Substitutions in a minibinder against a fatty-acid binding protein

The target is a cytosolic fatty-acid binding domain-containing protein: MATIQQLEGRWRLVDSKGFDDYMKELGVGLTMRKMGAMAKPDCIITLEGQKLNIKTESTLKTTQFSCTLGEKFEETTADGRKTQTVCSFVDGALVQHQEWDGKESTITRKLKDGKLVVECVMNNVTCTRVYEKVE

The starting design is a 64-residue minibinder: QSALERDQADLRQLQRELREAQVKHRRVVASGESAEIARKLKMMVDMAKKLLREMKAEIRRLLQ

The two are predicted to dock like this:
């Protein structure tokens, strides 16, 4: 079972499945979905004590959030939602739960075979994006 | 749904999104509220125009 410290680092996107469908489920417009589909972001995860920072860098946009594990906070997402978000580490996975306007989505990050596997779920729609470590 | 029908629906959606982005961009520029917001809206307008051109070209190919 991976530790949360093993998730730290800079990770680069190498595979993506279901992202357009997930963005559509979130209500993201076609223009923004196409821009998002072209992006090949890096994800930078840092943890200091209980303080988590996740930064997503691409040529189109850089977003980030900081929070304390287990504590609800307001997140402004890359697509512009204002969510009430809680991040926790459960069973070897970093779980980010977002709620807004009576809706919810969960983003799960875990280590598998040396890769960062990110699963995004809203309703019955699942997206899986795989990242590799960058030195 | 055929690829043509999907592309035609996407074309209509892109046209709506372009109009909305242009309106928002003009409002932000006129208000002087934020140069950064204006720049991001201009990028969105430019991307929507590009996608619109590409989609029109694809639809023309499918209709031949």
């Amino acid at each position: 079972m991976a530790t949360i410290q093993q998730l730290e680092g800079r990770w680069r996107l190498v595979d993506s499945k279901g992202f357009d469908d997930y963005m559509k489920e979130l209500g993201v417009g076609l223009t923004m979905r196409k821009m998002g589909a072209m992006a090949k972001p890096d994800c930078i995860i840092t943890l200091e004590g209980q303080k988590l920072n996740i930064k997503t860098e691409s040529t189109l946009k850089t977003t980030q959030f900081s929070c304390t594990l287990g504590e609800k906070f307001e997140e402004t997402t890359a697509d512009g939602r204002k969510t009430q978000t809680v991040c926790s580490f459960v069973d070897g996975a970093l779980v980010q739960h977002q709620e807004w306007d009576g809706k919810e989505s969960t983003i799960t990050r875990k280590l598998k075979d040396g890769k960062l596997v990110v699963e995004c779920v809203m309703n019955n729609v699942t997206c899986t994006r795989v990242y590799e470590k960058v030195e | 749904q055929s690829a043509l029908e999907r592309d035609q629906a996407d074309l209509r959606q892109l046209q709506r999104e372009l109009r909305e982005a242009q309106v928002k961009h003009r409002r932000v520029v006129a208000s002087g509220e934020s140069a950064e917001i204006a720049r991001k809206l201009k990028m969105m307008v430019d991307m929507a125009k590009k996608l619109l051109r590409e989609m029109k070209a694809e639809i023309r190919r499918l209709l031949q």

The site centers on a helical stretch of the target carrying L30, T31, M32, K34, M35 and M38, bordered by loop residues G29, T59 and L60 and strand residues K61 and T62. On the binder's first helix, D10, Q13, L14 and E17 gather around target L30. On its second, M44, M47 and L51 cover the rest of the helical stretch.

All structures and binding effects here are computed, not measured. Each variant is made from the running best, initially the starting design, and compared with it.

Will the target be bound less tightly after I to E at position 37 and L to I at position 52? No, it is predicted to be bound far more tightly, and this becomes the running best. Neither second-helix position touches the target steadily, before or after. Binder L14 gains contact with target T31, but the contacts alone hardly explain so large an effect, and neither substitution can be singled out.

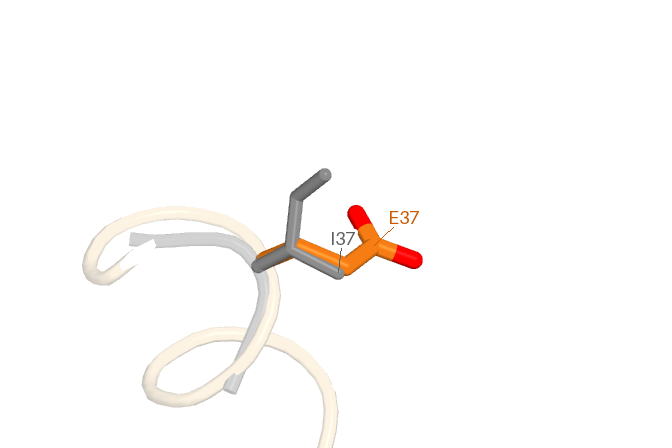
I to E at position 37, with no target residue near enough to draw; close-ups show old side chains in gray, new ones in orange and target residues in blue. The close-ups each come from a single predicted structure, whose polar contacts are dashed; some don't hold up in repeat predictions, and the text doesn't count them.

What happens to binding with D to M at position 10 and E to T at position 17? It likely drops sharply. Binder D10 normally rests on target L30, while E17 hydrogen-bonds to target T31 and the backbone of L30 and T31. The variant cannot be placed reliably, perhaps because threonine is too short to make those bonds.

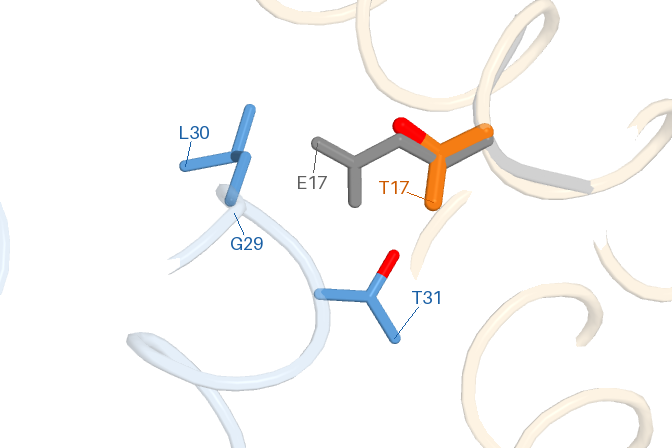
E to T at position 17, overlaid on the earlier pose beside target G29, L30 and T31.

With E to S at position 17 and M to V at position 44, does the binder still hold on as well? No, it is predicted to hold on far less well. It sits differently: S17 has no lasting contact, and V44 meets target T59, whereas M44 covers target T31 and M32. Both shorter side chains may fail to reach the old partners.

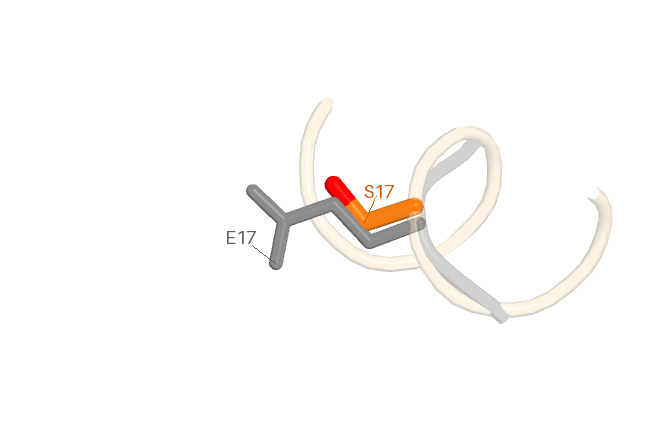
E to S at position 17, with the old binder overlaid on the new pose and no target residue near enough to draw.

Does L to F at position 14 with E to Q at position 17 weaken or strengthen the association? It weakens it greatly in the prediction, and no dependable pose emerges. Phenylalanine may crowd target L30 and T31 where leucine fits, while glutamine alters the hydrogen-bonding group nearby.

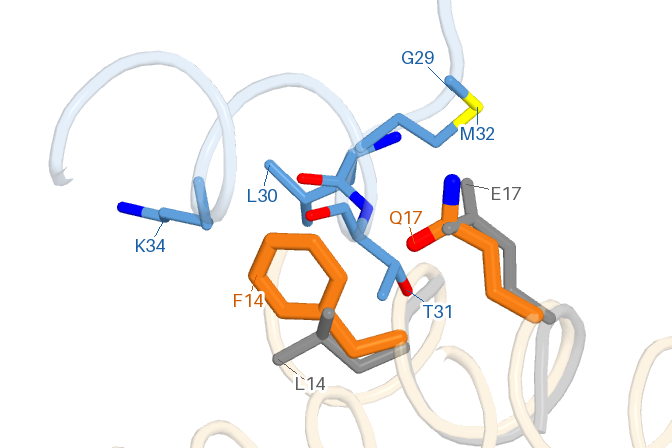
L to F at position 14 and E to Q at position 17, overlaid on the earlier pose near target L30, T31 and K34.

Will the target be bound less tightly after E to Q at position 17 alone? Yes, far less tightly, as modelled. The binder lies in another pose, with Q17 making no steady contact. Glutamine matches glutamate in size but is neutral, suggesting that the charged carboxylate matters: it suits the backbone NH groups typically exposed at the start of a helix, where target L30 and T31 sit.

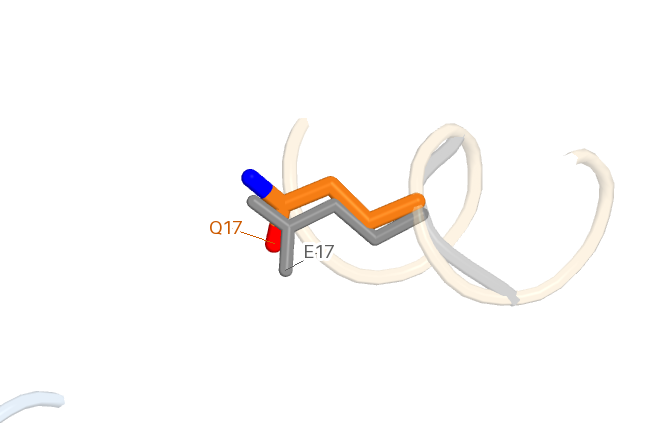
E to Q at position 17, with the old binder overlaid on the new pose and no target residue within drawing range.

What happens to binding with A to H at position 48? It likely falls steeply. Binder A48, on the second helix, only grazes target T31, and the histidine variant has no trustworthy placement. There is probably too little room for a ring.

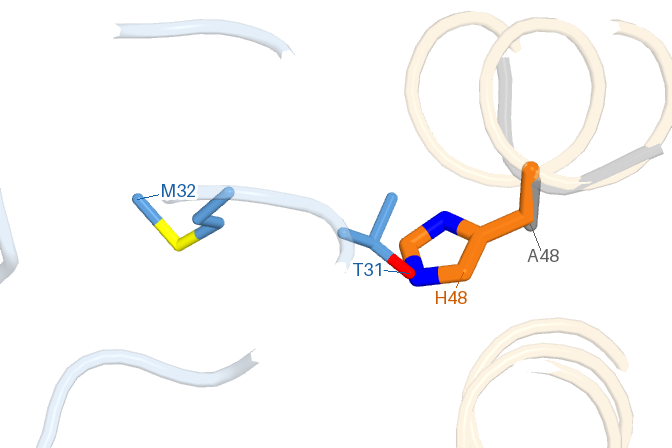
A to H at position 48, overlaid on the earlier pose beside target T31 and M32.

With L to K at position 14 and M to G at position 47, does the binder keep its hold? No, its predicted hold is much poorer and its pose uncertain. Lysine brings charge to where L14 meets target L30 and T31. Glycine removes the side chain lying against target T31, M35 and M38, and may also loosen the helix.

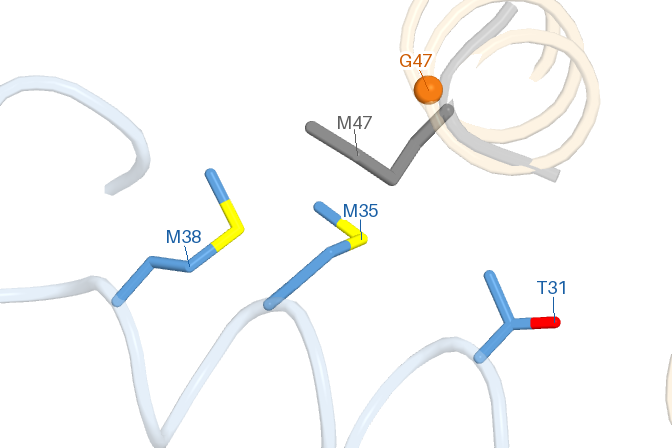
M to G at position 47, overlaid on the earlier pose beside target T31, M35 and M38.

Does L to S at position 14 weaken or strengthen the association? It is expected to weaken it greatly, and no convincing complex results. Small, polar serine presumably cannot replace leucine's nonpolar contact with target L30 and T31.

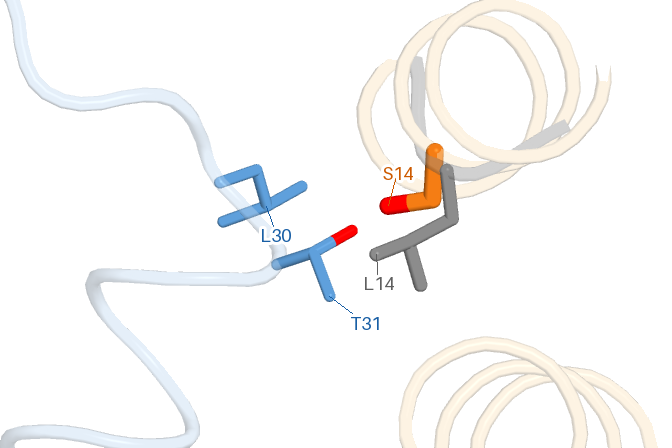
L to S at position 14, overlaid on the earlier pose beside target L30 and T31.

Will the target be bound less tightly after M to Q at position 47 and L to W at position 51? Yes, predicted binding is far looser, with the pose in doubt. Glutamine may be too polar for target M35 and M38, or tryptophan too bulky for leucine's place against target T31 and K34.

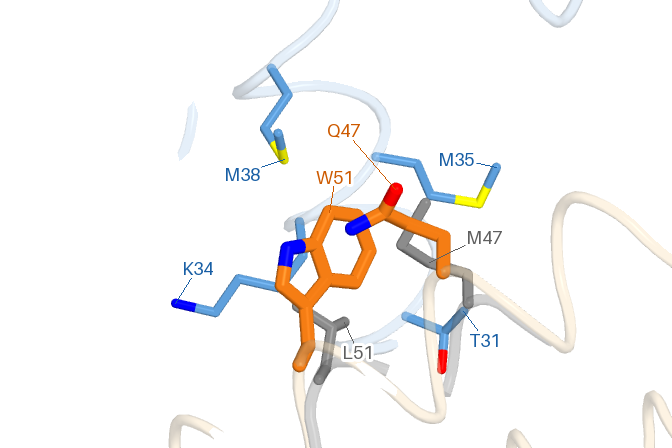
M to Q at position 47 and L to W at position 51, with target T31, K34, M35 and M38.

What happens to binding with K to E at position 24 and M to Y at position 44? It likely goes far down, and the binder's placement is unresolved. Binder K24, on the first helix, has no steady contact, whereas M44 lies against target T31 and M32. A poorly fitting tyrosine is plausible, though the charge reversal may contribute.

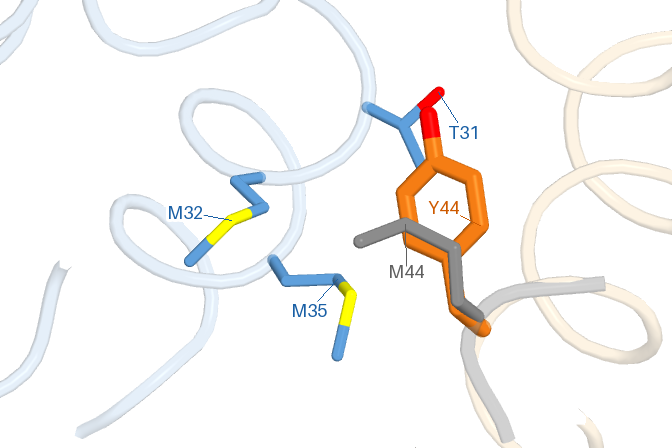
M to Y at position 44, overlaid on the earlier pose beside target T31, M32 and M35.

With D to T at position 10 and L to I at position 51, does the binder hold on as well as before? No, it is computed to hold on far less well, without a reliable pose. Binder D10 normally touches target L30, and L51 touches target T31 and K34. Both replacements branch close to the backbone, which may disturb that packing or the helices themselves.

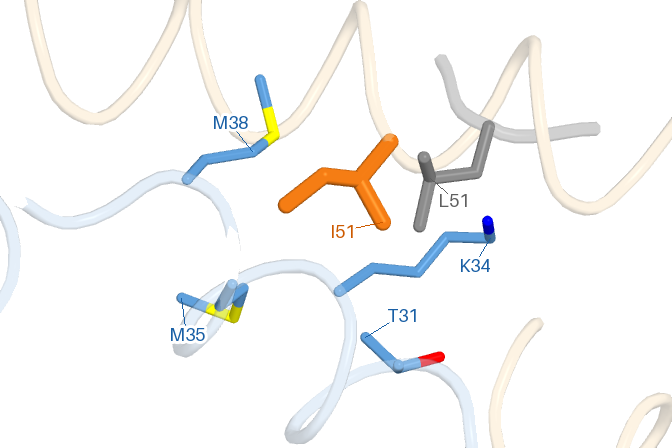
L to I at position 51, with target T31, K34, M35 and M38.

Does D to F at position 10 with Q to G at position 13 weaken or strengthen the association? It weakens it severely in the model, leaving the pose unclear. Both original residues lean on target L30, so adding a ring at one and removing the side chain at the other may spoil that fit.

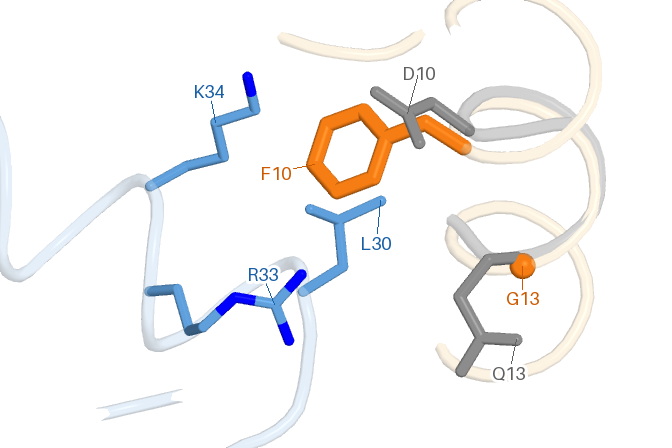
D to F at position 10 and Q to G at position 13, overlaid on the earlier pose near target L30, R33 and K34.

Will the target be bound less tightly after E to D at position 17 and A to I at position 48? Yes, less tightly, by prediction. Binder D17 still hydrogen-bonds to target T31 but loses the backbone bonds, and I48 presses on T31. The binder shifts, gaining contact with target T59 and L60 while its M44 leaves target M32. A shorter carboxylate seems only a partial replacement, although isoleucine could also drive the shift.

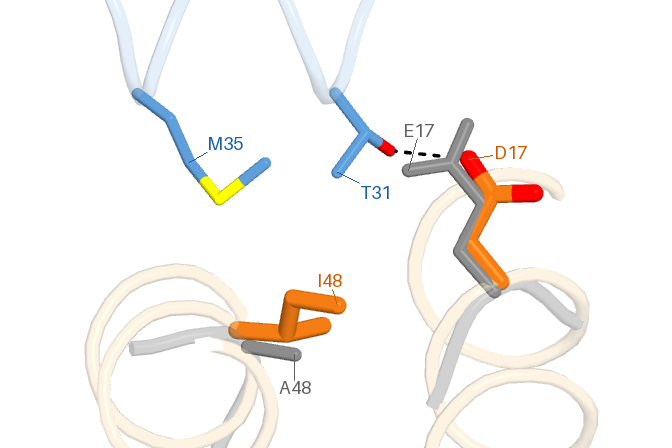
E to D at position 17 and A to I at position 48, with the old binder overlaid on the new pose near target T31 and M35.

What happens to binding with L to M at position 14? It likely drops a long way. Binder M14 still touches target L30 and T31, but binder M47 loses T31 and M38, and L51 trades T31 for M38. Although binder D10 gains target K34, leucine's shape may be needed to seat both helices well.

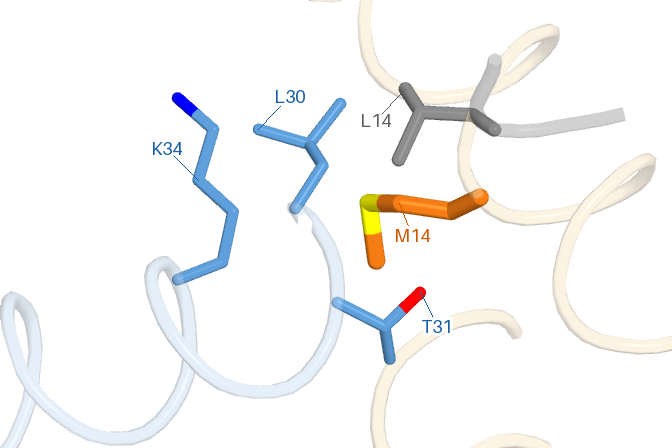
L to M at position 14, with target L30, T31 and K34.

With M to F at position 47, does the binder still hold on as well? Yes, and it is predicted to hold even better, making this the running best. Binder F47 keeps contact with target M35 and M38 and exchanges T31 for K34. An aromatic ring plausibly fits well among methionines and the hydrocarbon stem of a lysine.

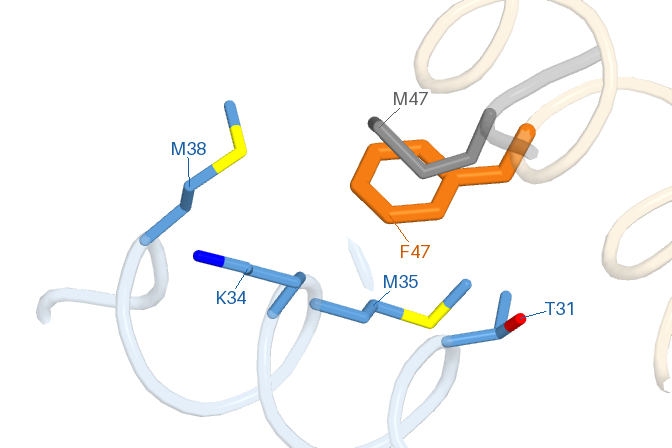
M to F at position 47, with target T31, K34, M35 and M38.

Does L to V at position 14 with M to R at position 44 weaken or strengthen the association? It is predicted to weaken it greatly. In the altered pose, V14 loses target L30 and only brushes T31, while R44 lacks methionine's contact with T31. Valine may be too short, and arginine ill suited to this largely nonpolar surface.

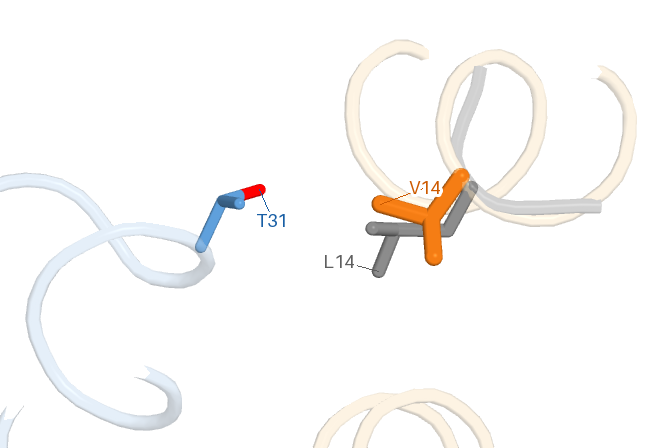
L to V at position 14, with the old binder overlaid on the new pose near target T31.

Will the target be bound less tightly after D to K at position 10 and F to H at position 47? Yes, much looser binding is expected, and no pose is convincing. Histidine offers target K34, M35 and M38 a smaller, more polar ring, while lysine reverses the charge beside target L30. Either could be responsible.

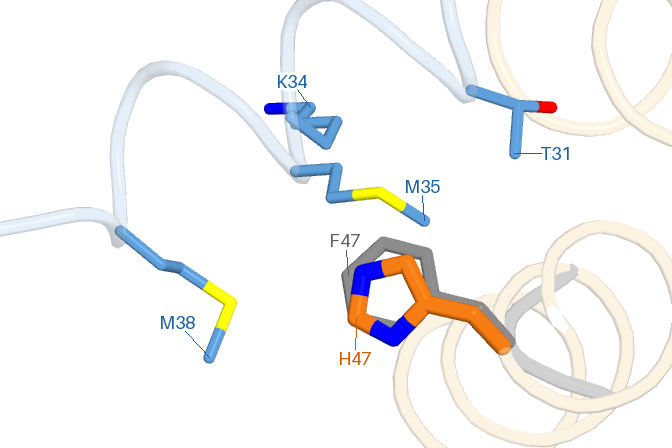
F to H at position 47, overlaid on the earlier pose beside target T31, K34, M35 and M38.

What happens to binding with D to L at position 10? It likely goes down. Leucine touches target L30 just as aspartate does, but binder L14 loses target T31. A greasier residue here apparently adds no useful contact.

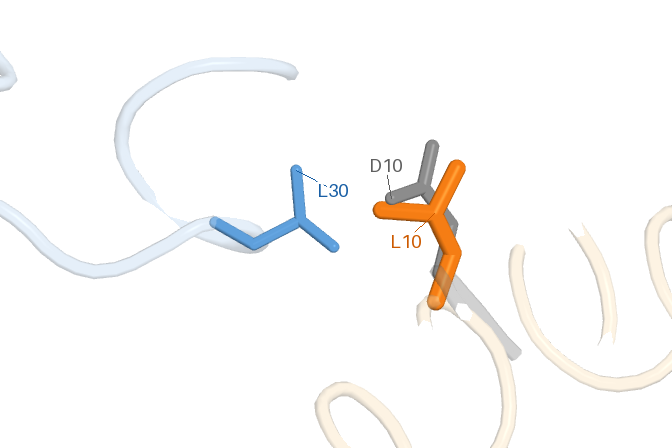
D to L at position 10, with target L30.

With K to F at position 40 and L to Q at position 51, does the binder keep its hold? Yes, and its predicted hold improves, so this becomes the running best. On the second helix, K40 has no steady contact, whereas F40 reaches target M35 and K61, and binder M44 gains M35 too. Binder Q51 keeps target K34 but gives up T31. The ring may extend the nonpolar interface, though neither substitution is tested alone.

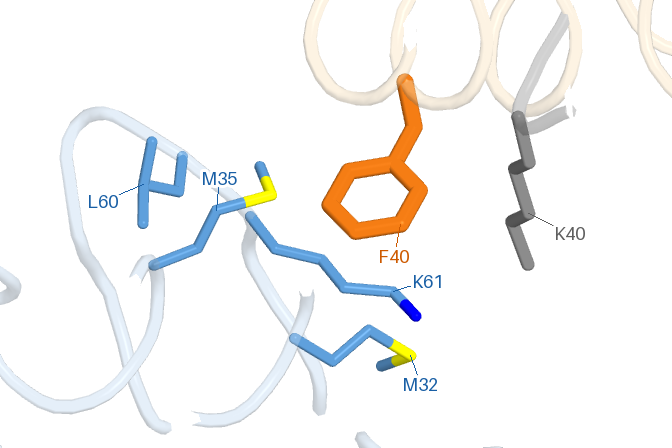
K to F at position 40, with target M32, M35, L60 and K61.

This last variant is the overall best, with a confidently modelled interface and far better predicted binding than the start. It carries E37, F40, F47, Q51 and I52: QSALERDQADLRQLQRELREAQVKHRRVVASGESAEEARFLKMMVDFAKKQIREMKAEIRRLLQ

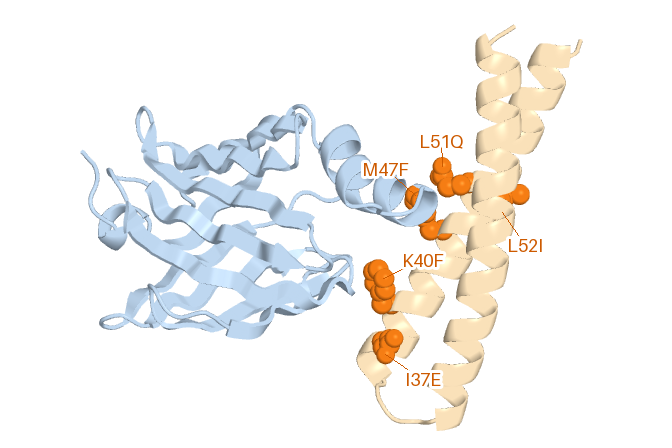
The final complex, with the target in pale blue, the binder in pale orange and side chains that differ from the start as orange spheres.

On the binder's first helix, the predictions favor glutamate at position 17, hydrogen-bonded to the backbone of target L30 and T31, and leucine at position 14, against target L30, T31 and K34. Even similar residues, glutamine at 17 or methionine at 14, carry a large predicted cost. Binder D10 and Q13 flank target L30, and no variant that replaces them improves.

On the second helix, the predictions favor nonpolar cover for the target's methionines: phenylalanine at 47, methionine at 44, and phenylalanine at 40 in combination with glutamine at 51, with binder M43 resting on target L60. They also favor E37 and I52 as a pair, despite their lack of steady target contact. They disfavor histidine in place of the small A48 and, judging only from paired substitutions, glycine at 13 or 47, polar or charged residues at 44 and 47, and shorter side chains at 17.